# Substitutions in a minibinder for FAD:protein FMN transferase

The target is a bacterial FAD:protein FMN transferase.

Target sequence: MVGLQDPRAAGHFAALPVEDRVVTTTGDYEAFFFDGGVRYHNVIDPRTGQPATKCRSVSVIAKQALVAEALSRAVFVLGARDGVALIERLKDIDVVVVTADNRVVTSRAIKDVLQHRPPTDGP

Starting binder sequence: PSIEEIIIEDLAKGDVAMAREQFPGKPSVDLIFPLGGRRFRLHIDLASPDPEEELQEQLREVFRALN

In silico complex, binder last:
Amino acid sequence: MVGLQDPRAAGHFAALPVEDRVVTTTGDYEAFFFDGGVRYHNVIDPRTGQPATKCRSVSVIAKQALVAEALSRAVFVLGARDGVALIERLKDIDVVVVTADNRVVTSRAIKDVLQHRPPTDGP
Amino acid sequence: PSIEEIIIEDLAKGDVAMAREQFPGKPSVDLIFPLGGRRFRLHIDLASPDPEEELQEQLREVFRALN
């Protein structure tokens, strides 16, 4: 069993069985930053002070770590609908998305094996 | 297409869309793109006829640098 980081608290909100694959998580608590005269700290819209992302976290399960990392970032920017659709086109890759409104969305293959509680909600 | 090419296309699509949404009216923005323990500075020219293709080429260089 591999635990998935809670996006708003210490510890895990979910777990799933993983064998011969790795899990990489991208969260909105990691900095993404635009430097074209506008500063963006921890993926926050500098004009509103609010998170400027579609996802709170994205965990990708894949055989290669770099692939999992790159896909987690792709899904993070695409959002759950388009991001899960991307993952569904790929062989032996799965995803767990915690959306900006704190819902859990997954690829089909892991839906019945993912054990989770509601992720901790909050800003 | 290879998985790397699929990733590059969808990253470019997602990042251009996010930049347009977050910075409406700006002609360009830079993206700090962390991957493989490194941070890459990429340039998104939103005034370009094809910002996604231009970003894809920069992303190809990122993957090349990590291989």

The structures and binding outcomes described here are all computational predictions, not measurements.

## P34->Q

In the starting binder, the initial reference, P34 lies in the first strand. It rests against target R73 and hydrogen-bonds to it through the backbone.

With glutamine here, the modelled interaction gets weaker, and the reference stands. The candidate has no reliable bound position. Proline's ring may hold the backbone in a shape suited to this contact.

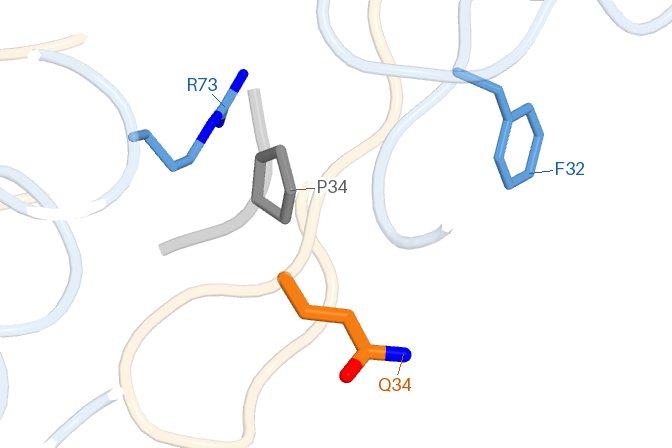
P34->Q near target F32 and R73, with the old side chain gray, the new one orange and target residues blue. Here and below, any dashes link polar atoms that lie close in one sampled model; some don't hold up in repeat predictions, and the text doesn't count them.

## K26->R and D30->N

Binder K26, in a loop, has no lasting target contact. D30, in the first strand, grazes target residues F33 through G36.

The pair gives a predicted loss and is dropped. The complex is too uncertain to show new contacts or reveal which substitution is responsible.

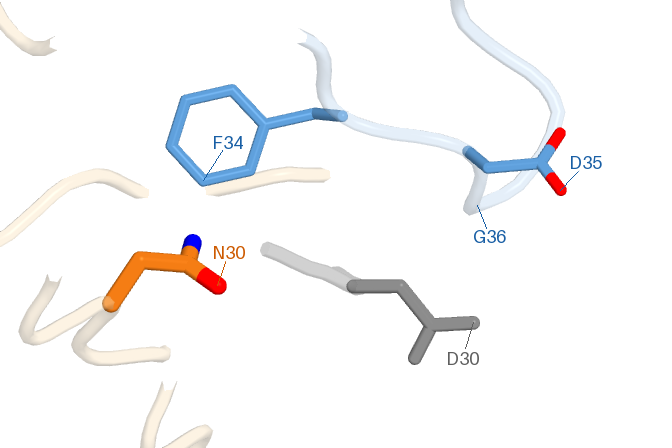
D30->N, overlaid on the reference pose, beside target F34, D35 and G36.

## D15->Y and K26->R

Binder D15, in the first helix, only brushes target V77, while K26 has no steady partner.

This candidate is predicted to bind far more tightly and becomes the reference. Y15 packs against target V77, and R26 forms a salt bridge with target D35. Binder V29 and I32 also gain contacts with target F33 and F34, respectively. An aromatic ring probably suits the nonpolar valine better than a carboxylate does, and arginine offers aspartate a broad, positively charged group. Their separate contributions are unknown.

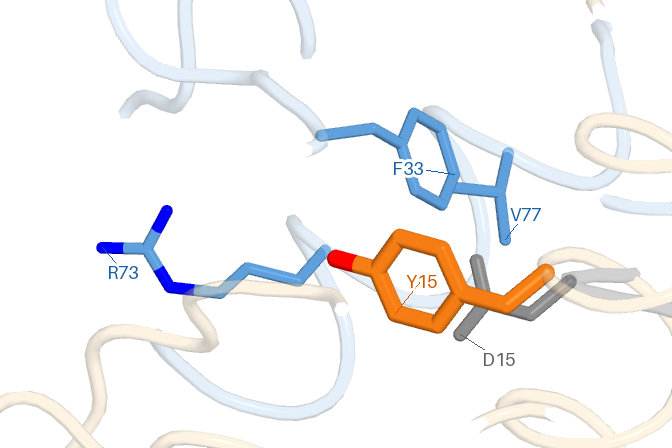
D15->Y with target F33, R73 and V77.

## G14->T and P34->G

Binder G14, in the first helix, lies at the edge of target V77 and L78. P34 supplies packing and a backbone hydrogen bond to target R73.

The calculation strongly disfavors the pair, so neither is kept. T14 now packs against target V77 and L78. G34 retains the hydrogen bond, but neither it nor binder L11 packs against target R73. Losing proline's surface and stiffness may be costly, or threonine may displace the helix.

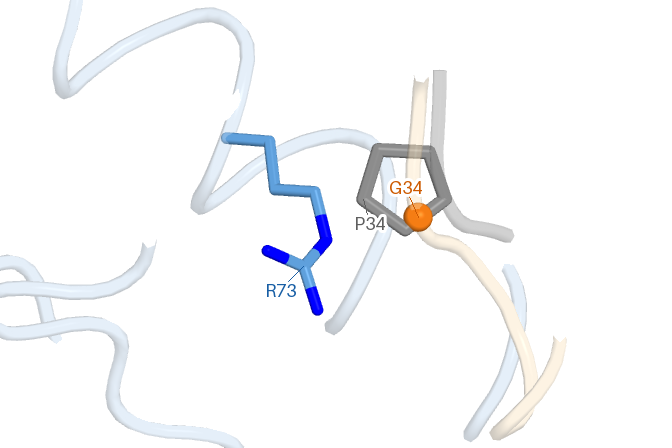
P34->G beside target R73.

## I3->V and Y15->F

In the binder's first helix, I3 contacts target L90 and Y15 contacts target V77.

Trimming both side chains brings a large predicted loss, and the reference stays. V3 scarcely reaches target V67 and L90, while F15 still meets target V77. Binder V29 loses target F33. Valine's shorter reach is a plausible cause, although the missing tyrosine hydroxyl could also matter.

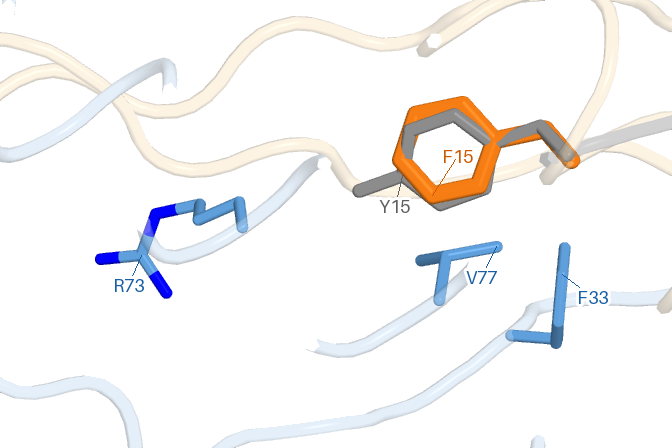
Y15->F among target F33, R73 and V77.

## A19->R and L66->F

Binder A19, in the first helix, lightly touches target F33. Binder L66, in the second, rests on the target's own L66.

Predicted binding is about the same, and the pair is not adopted. R19 finds no steady partner, F66 keeps the leucine contact, and binder M18 loses target F33. The added bulk appears to contribute little.

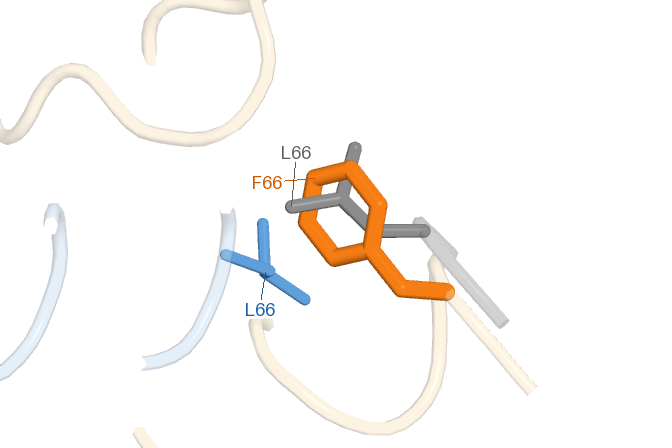
Binder L66->F against target L66.

## F23->N and P34->Y

Binder loop residue F23 packs against target F33 and Y40, and P34 engages target R73.

The modelled interaction gets much weaker, and the candidate is discarded. No dependable pose emerges. Asparagine removes a nonpolar surface from between aromatic neighbors, while tyrosine gives up proline's backbone restraint, so either could be responsible.

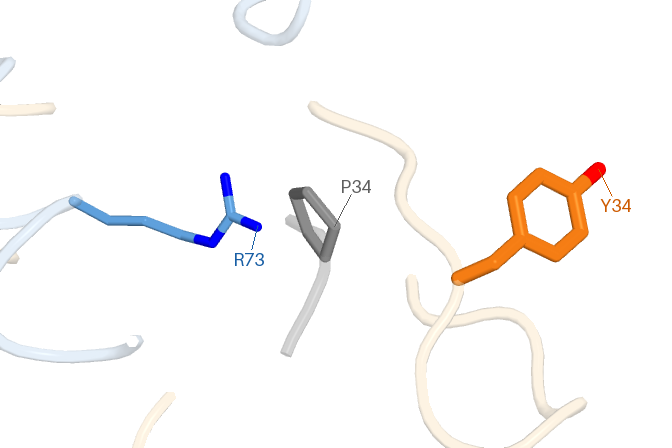
P34->Y, overlaid on the reference pose, near target R73.

## R26->Y and L35->H

Binder R26 pairs with target D35. L35, in the first strand, nestles against target L66, E69 and A70.

A large predicted loss leaves the reference in place. The binder's position is uncertain, but tyrosine cannot supply the salt bridge, and polar histidine is probably a poor substitute for leucine against this target helix.

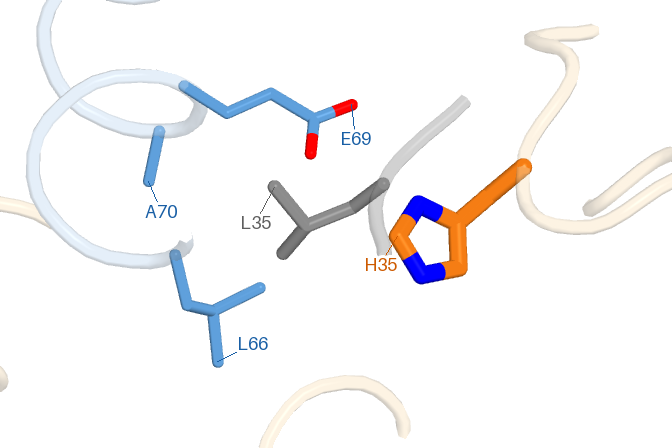
L35->H, overlaid on the reference pose, with target L66, E69 and A70.

## G14->I and L66->S

Binder G14 makes only glancing contact with target V77 and L78, and binder L66 meets target L66.

The candidate is predicted to bind far more weakly and is set aside. I14 reaches target A74, V77 and L78, and S66 still touches target L66. Contacts shift along the first helix: binder I3 and I7 gain partners, but I7, D10 and L11 lose target A70, L78 and R73, respectively. As with threonine, a branched residue at position 14 may push the helix out of place, although serine's smaller, polar side chain could contribute.

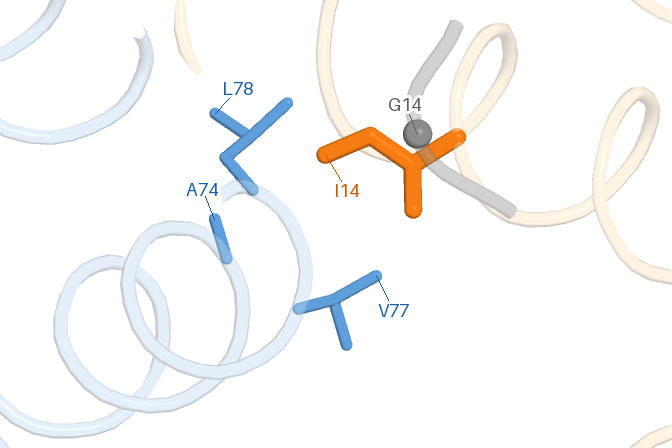
G14->I facing target A74, V77 and L78.

## I3->L and F23->I

Binder I3 touches target L90, while F23 lies against target F33 and Y40.

The modelled interaction gets stronger, making this the new reference. L3 contacts target V67 and I93 as well as L90. I23 keeps target F33, and binder R26 gains a hydrogen bond to target Y40. Leucine branches farther from the backbone than isoleucine and may fit its nonpolar patch better, though the gain belongs to the pair.

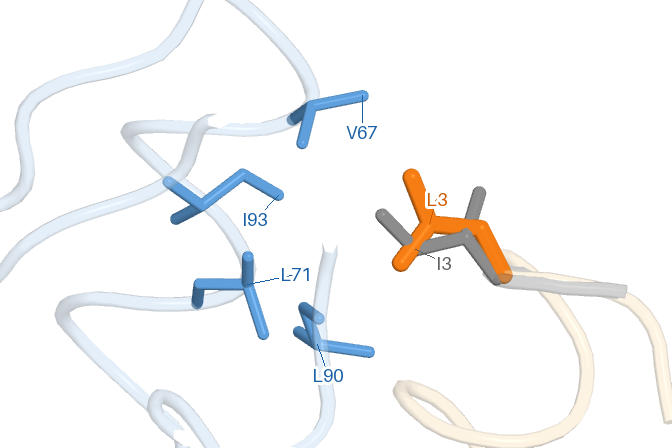
I3->L among target V67, L71, L90 and I93.

## D10->F

Binder D10, in the first helix, lies against target L78 and L86 and forms a salt bridge with target R89.

Phenylalanine is strongly disfavored by the calculation and is not kept. The candidate cannot be placed with confidence. The salt bridge is necessarily lost, and the ring may be too large for the space.

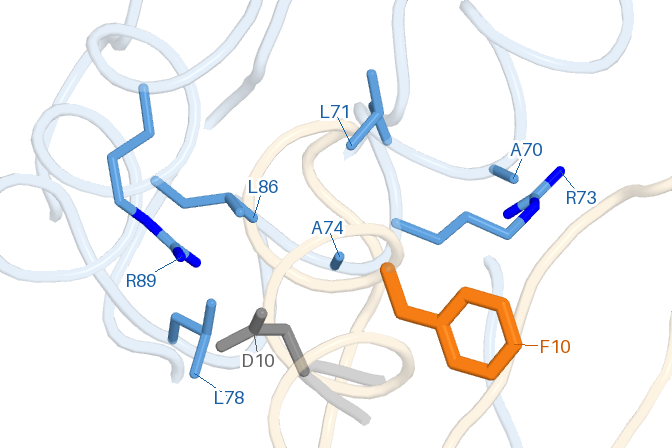
D10->F, overlaid on the reference pose, near target A74, L78, L86 and R89.

## D30->F and R41->F

Binder D30 now packs against target F34, and their backbones share a hydrogen bond. R41, in the second strand, just reaches the same residue.

The result is a large predicted loss, so the reference holds. No clear binding mode remains. Two new rings might disturb the pairing of binder and target strands. The earlier candidate that replaces D30 also loses ground, but each carries another substitution.

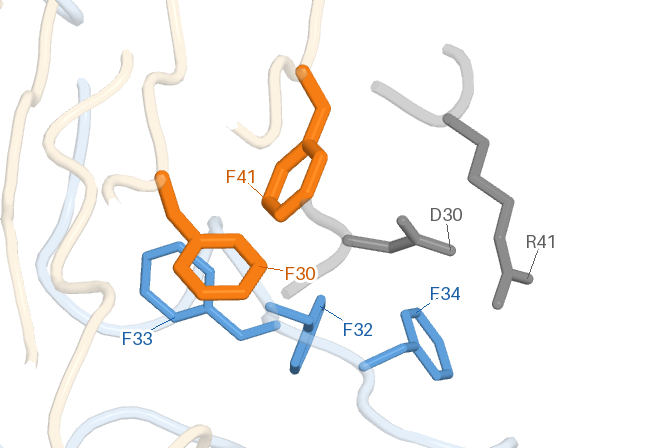
D30->F and R41->F, overlaid on the reference pose, beside target F32, F33 and F34.

## D10->A

This substitution returns to binder D10, with its contacts to target L78 and L86 and its salt bridge to target R89.

Alanine yields a predicted gain and joins the reference. A10 only skims target A74, L78 and L86, so added contact does not explain the result. Alanine favors helices and may avoid the cost of burying a charge beside leucines. Since the salt bridge is dispensable, the earlier loss with phenylalanine more likely reflects size.

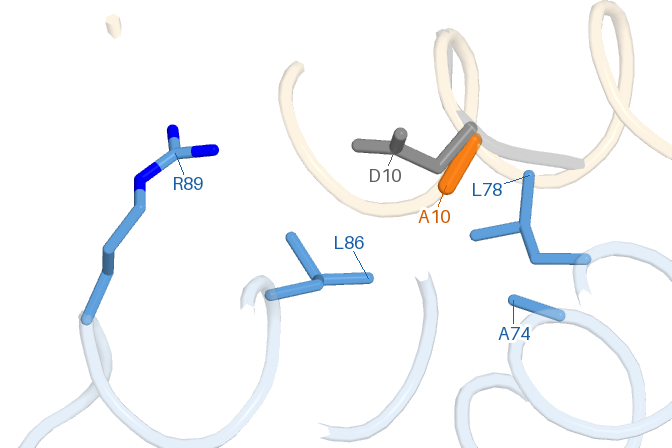
D10->A with target A74, L78, L86 and R89.

## Q22->R and H43->R

Binder Q22, at the end of the first helix, contacts target N42. H43, in the second strand, has no regular target partner.

The modelled interaction is essentially unchanged, and the reference is retained. R22 packs against target A52 and hydrogen-bonds to its backbone, while R43 remains unengaged. The new bond may simply compensate for the contact it replaces.

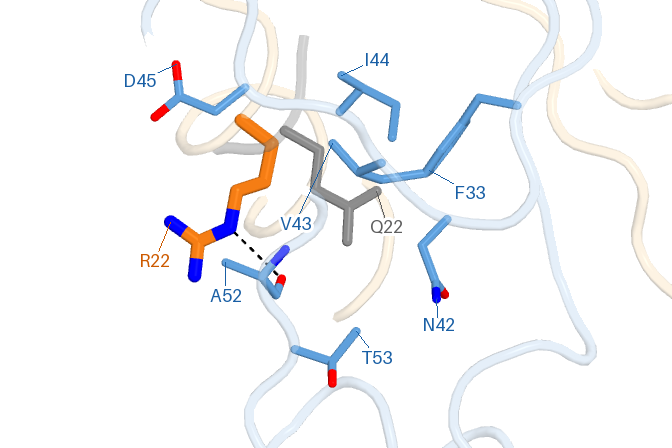
Q22->R near target N42, A52 and T53.

## P24->D

Binder P24 sits in the loop after the first helix, without persistent target contact.

With aspartate, the binder is predicted to bind much more weakly, so proline stays. The pose is unresolved, and direct contacts offer no explanation. Proline may shape the loop that presents binder I23 and R26, or the new charge may be unfavorable near target D35.

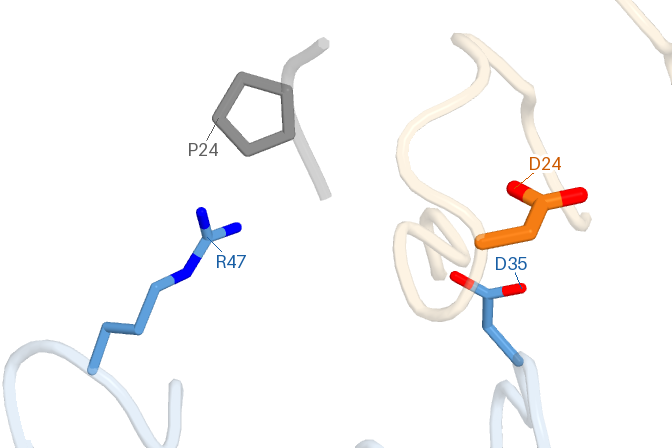
P24->D, overlaid on the reference pose, with target D35 and R47.

## I23->F and R41->P

In the current reference, binder I23 contacts target F33 and Y40, and R41 brushes target F34.

The calculation shows no clear preference, and neither substitution is carried forward. F23 contacts target F33, P41 has no steady partner, and binder A19 loses target F33. Position 23 seems to accept either nonpolar residue, which suggests, without proving, that I3->L drives the earlier predicted gain it shares with F23->I.

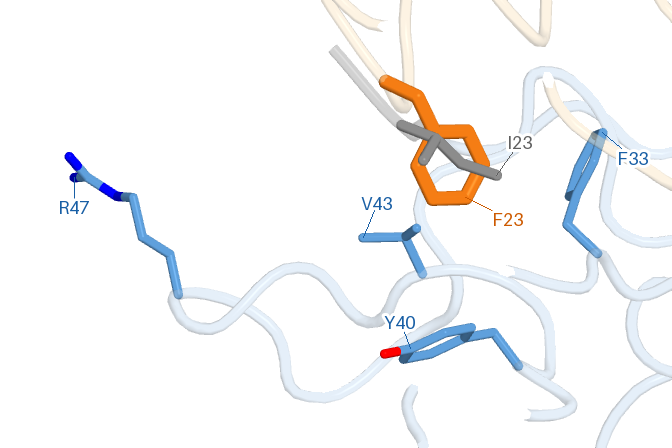
I23->F beside target F33 and Y40.

## Q22->R and Q56->E

Binder Q22 rests on target N42, while Q56, in the second helix, makes no sustained contact.

Predicted binding falls sharply, and the pair is rejected. There is no trustworthy pose to inspect. Because R22 is tolerated alongside H43->R, suspicion falls on E56 or on this combination, but the contacts do not explain why.

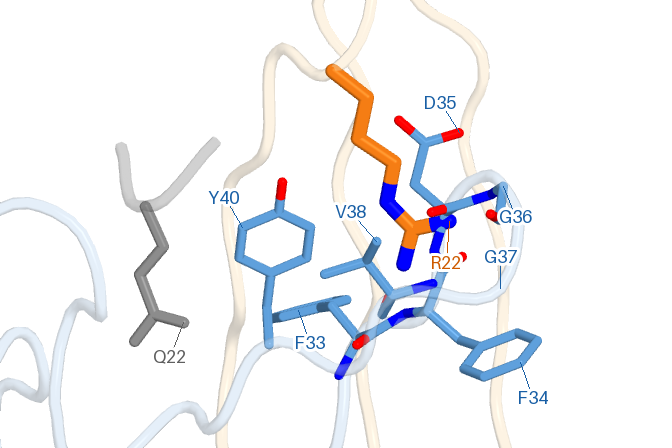
Q22->R, overlaid on the reference pose, with target F33, F34, D35 and Y40.

## L31->F and R39->Q

Binder L31, in the first strand, packs against target F33. Binder R39, in the second, lies near the like charge of target R39.

The predicted effect is neutral, leaving the reference unchanged. F31 keeps the aromatic partner and Q39 has no steady contact, but binder I32 loses its backbone hydrogen bond with target F32. Relief of repulsion may be offset by poorer strand pairing.

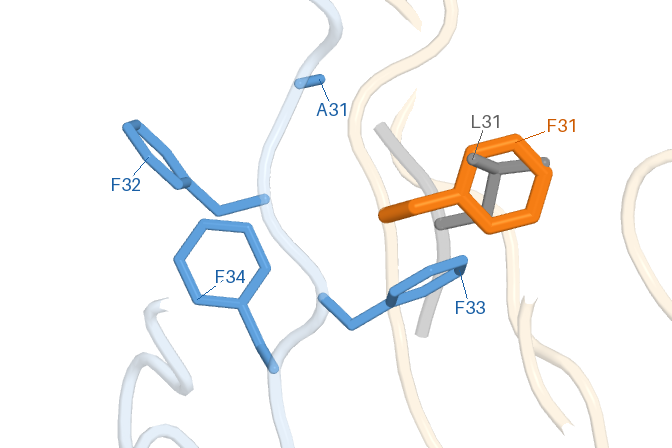
L31->F alongside target A31, F32, F33 and F34.

## The design with I3->L, D10->A, D15->Y, F23->I and K26->R

The best design overall carries these five substitutions. Its interface is modelled with confidence, and it is predicted to bind far more tightly than the starting binder.

Final binder sequence: PSLEEIIIEALAKGYVAMAREQIPGRPSVDLIFPLGGRRFRLHIDLASPDPEEELQEQLREVFRALN

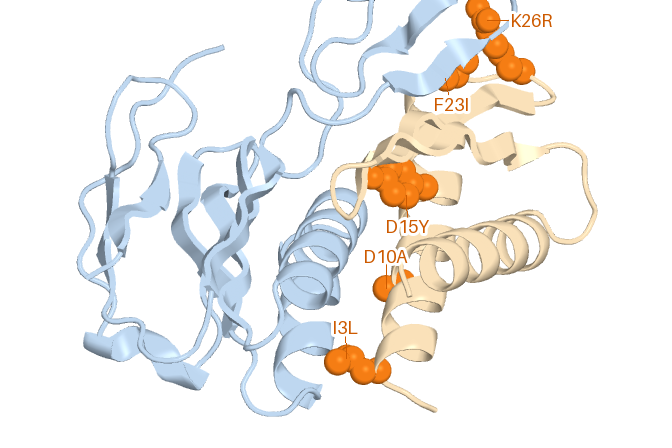
The final complex, with the target pale blue, the binder pale orange and side chains that differ from the start as orange spheres.

## What the predictions favor for this target

Along the binder's first helix, the predictions favor nonpolar surfaces of suitable size. Leucine at position 3 reaches target V67, L90 and I93, while binder I7 and L11 cover target A70, L71, R73 and A74. Tyrosine at 15 joins binder M18 against target F33 and V77. At position 10, alanine is preferred to aspartate, and phenylalanine is strongly disfavored. Glycine is the safest choice at 14, where both candidates with branched residues fare poorly.

In the following loop, the favored designs have isoleucine or phenylalanine at 23 against target F33, proline at 24, and arginine at 26 to engage target D35 and Y40. In the first strand, binder D30 and I32 pair their backbones with target F34 and F32. Binder P34 holds target R73, and binder L35 packs against target L66, E69 and A70.

The calculations caution against replacing proline at 24 or 34. Paired substitutions give less direct warnings against shortening residue 3, replacing D30, or placing polar residues at 23 and 35. Extra contacts alone do not ensure a predicted gain: this target appears to favor side chains that fit while leaving the binder's helix and strand in place.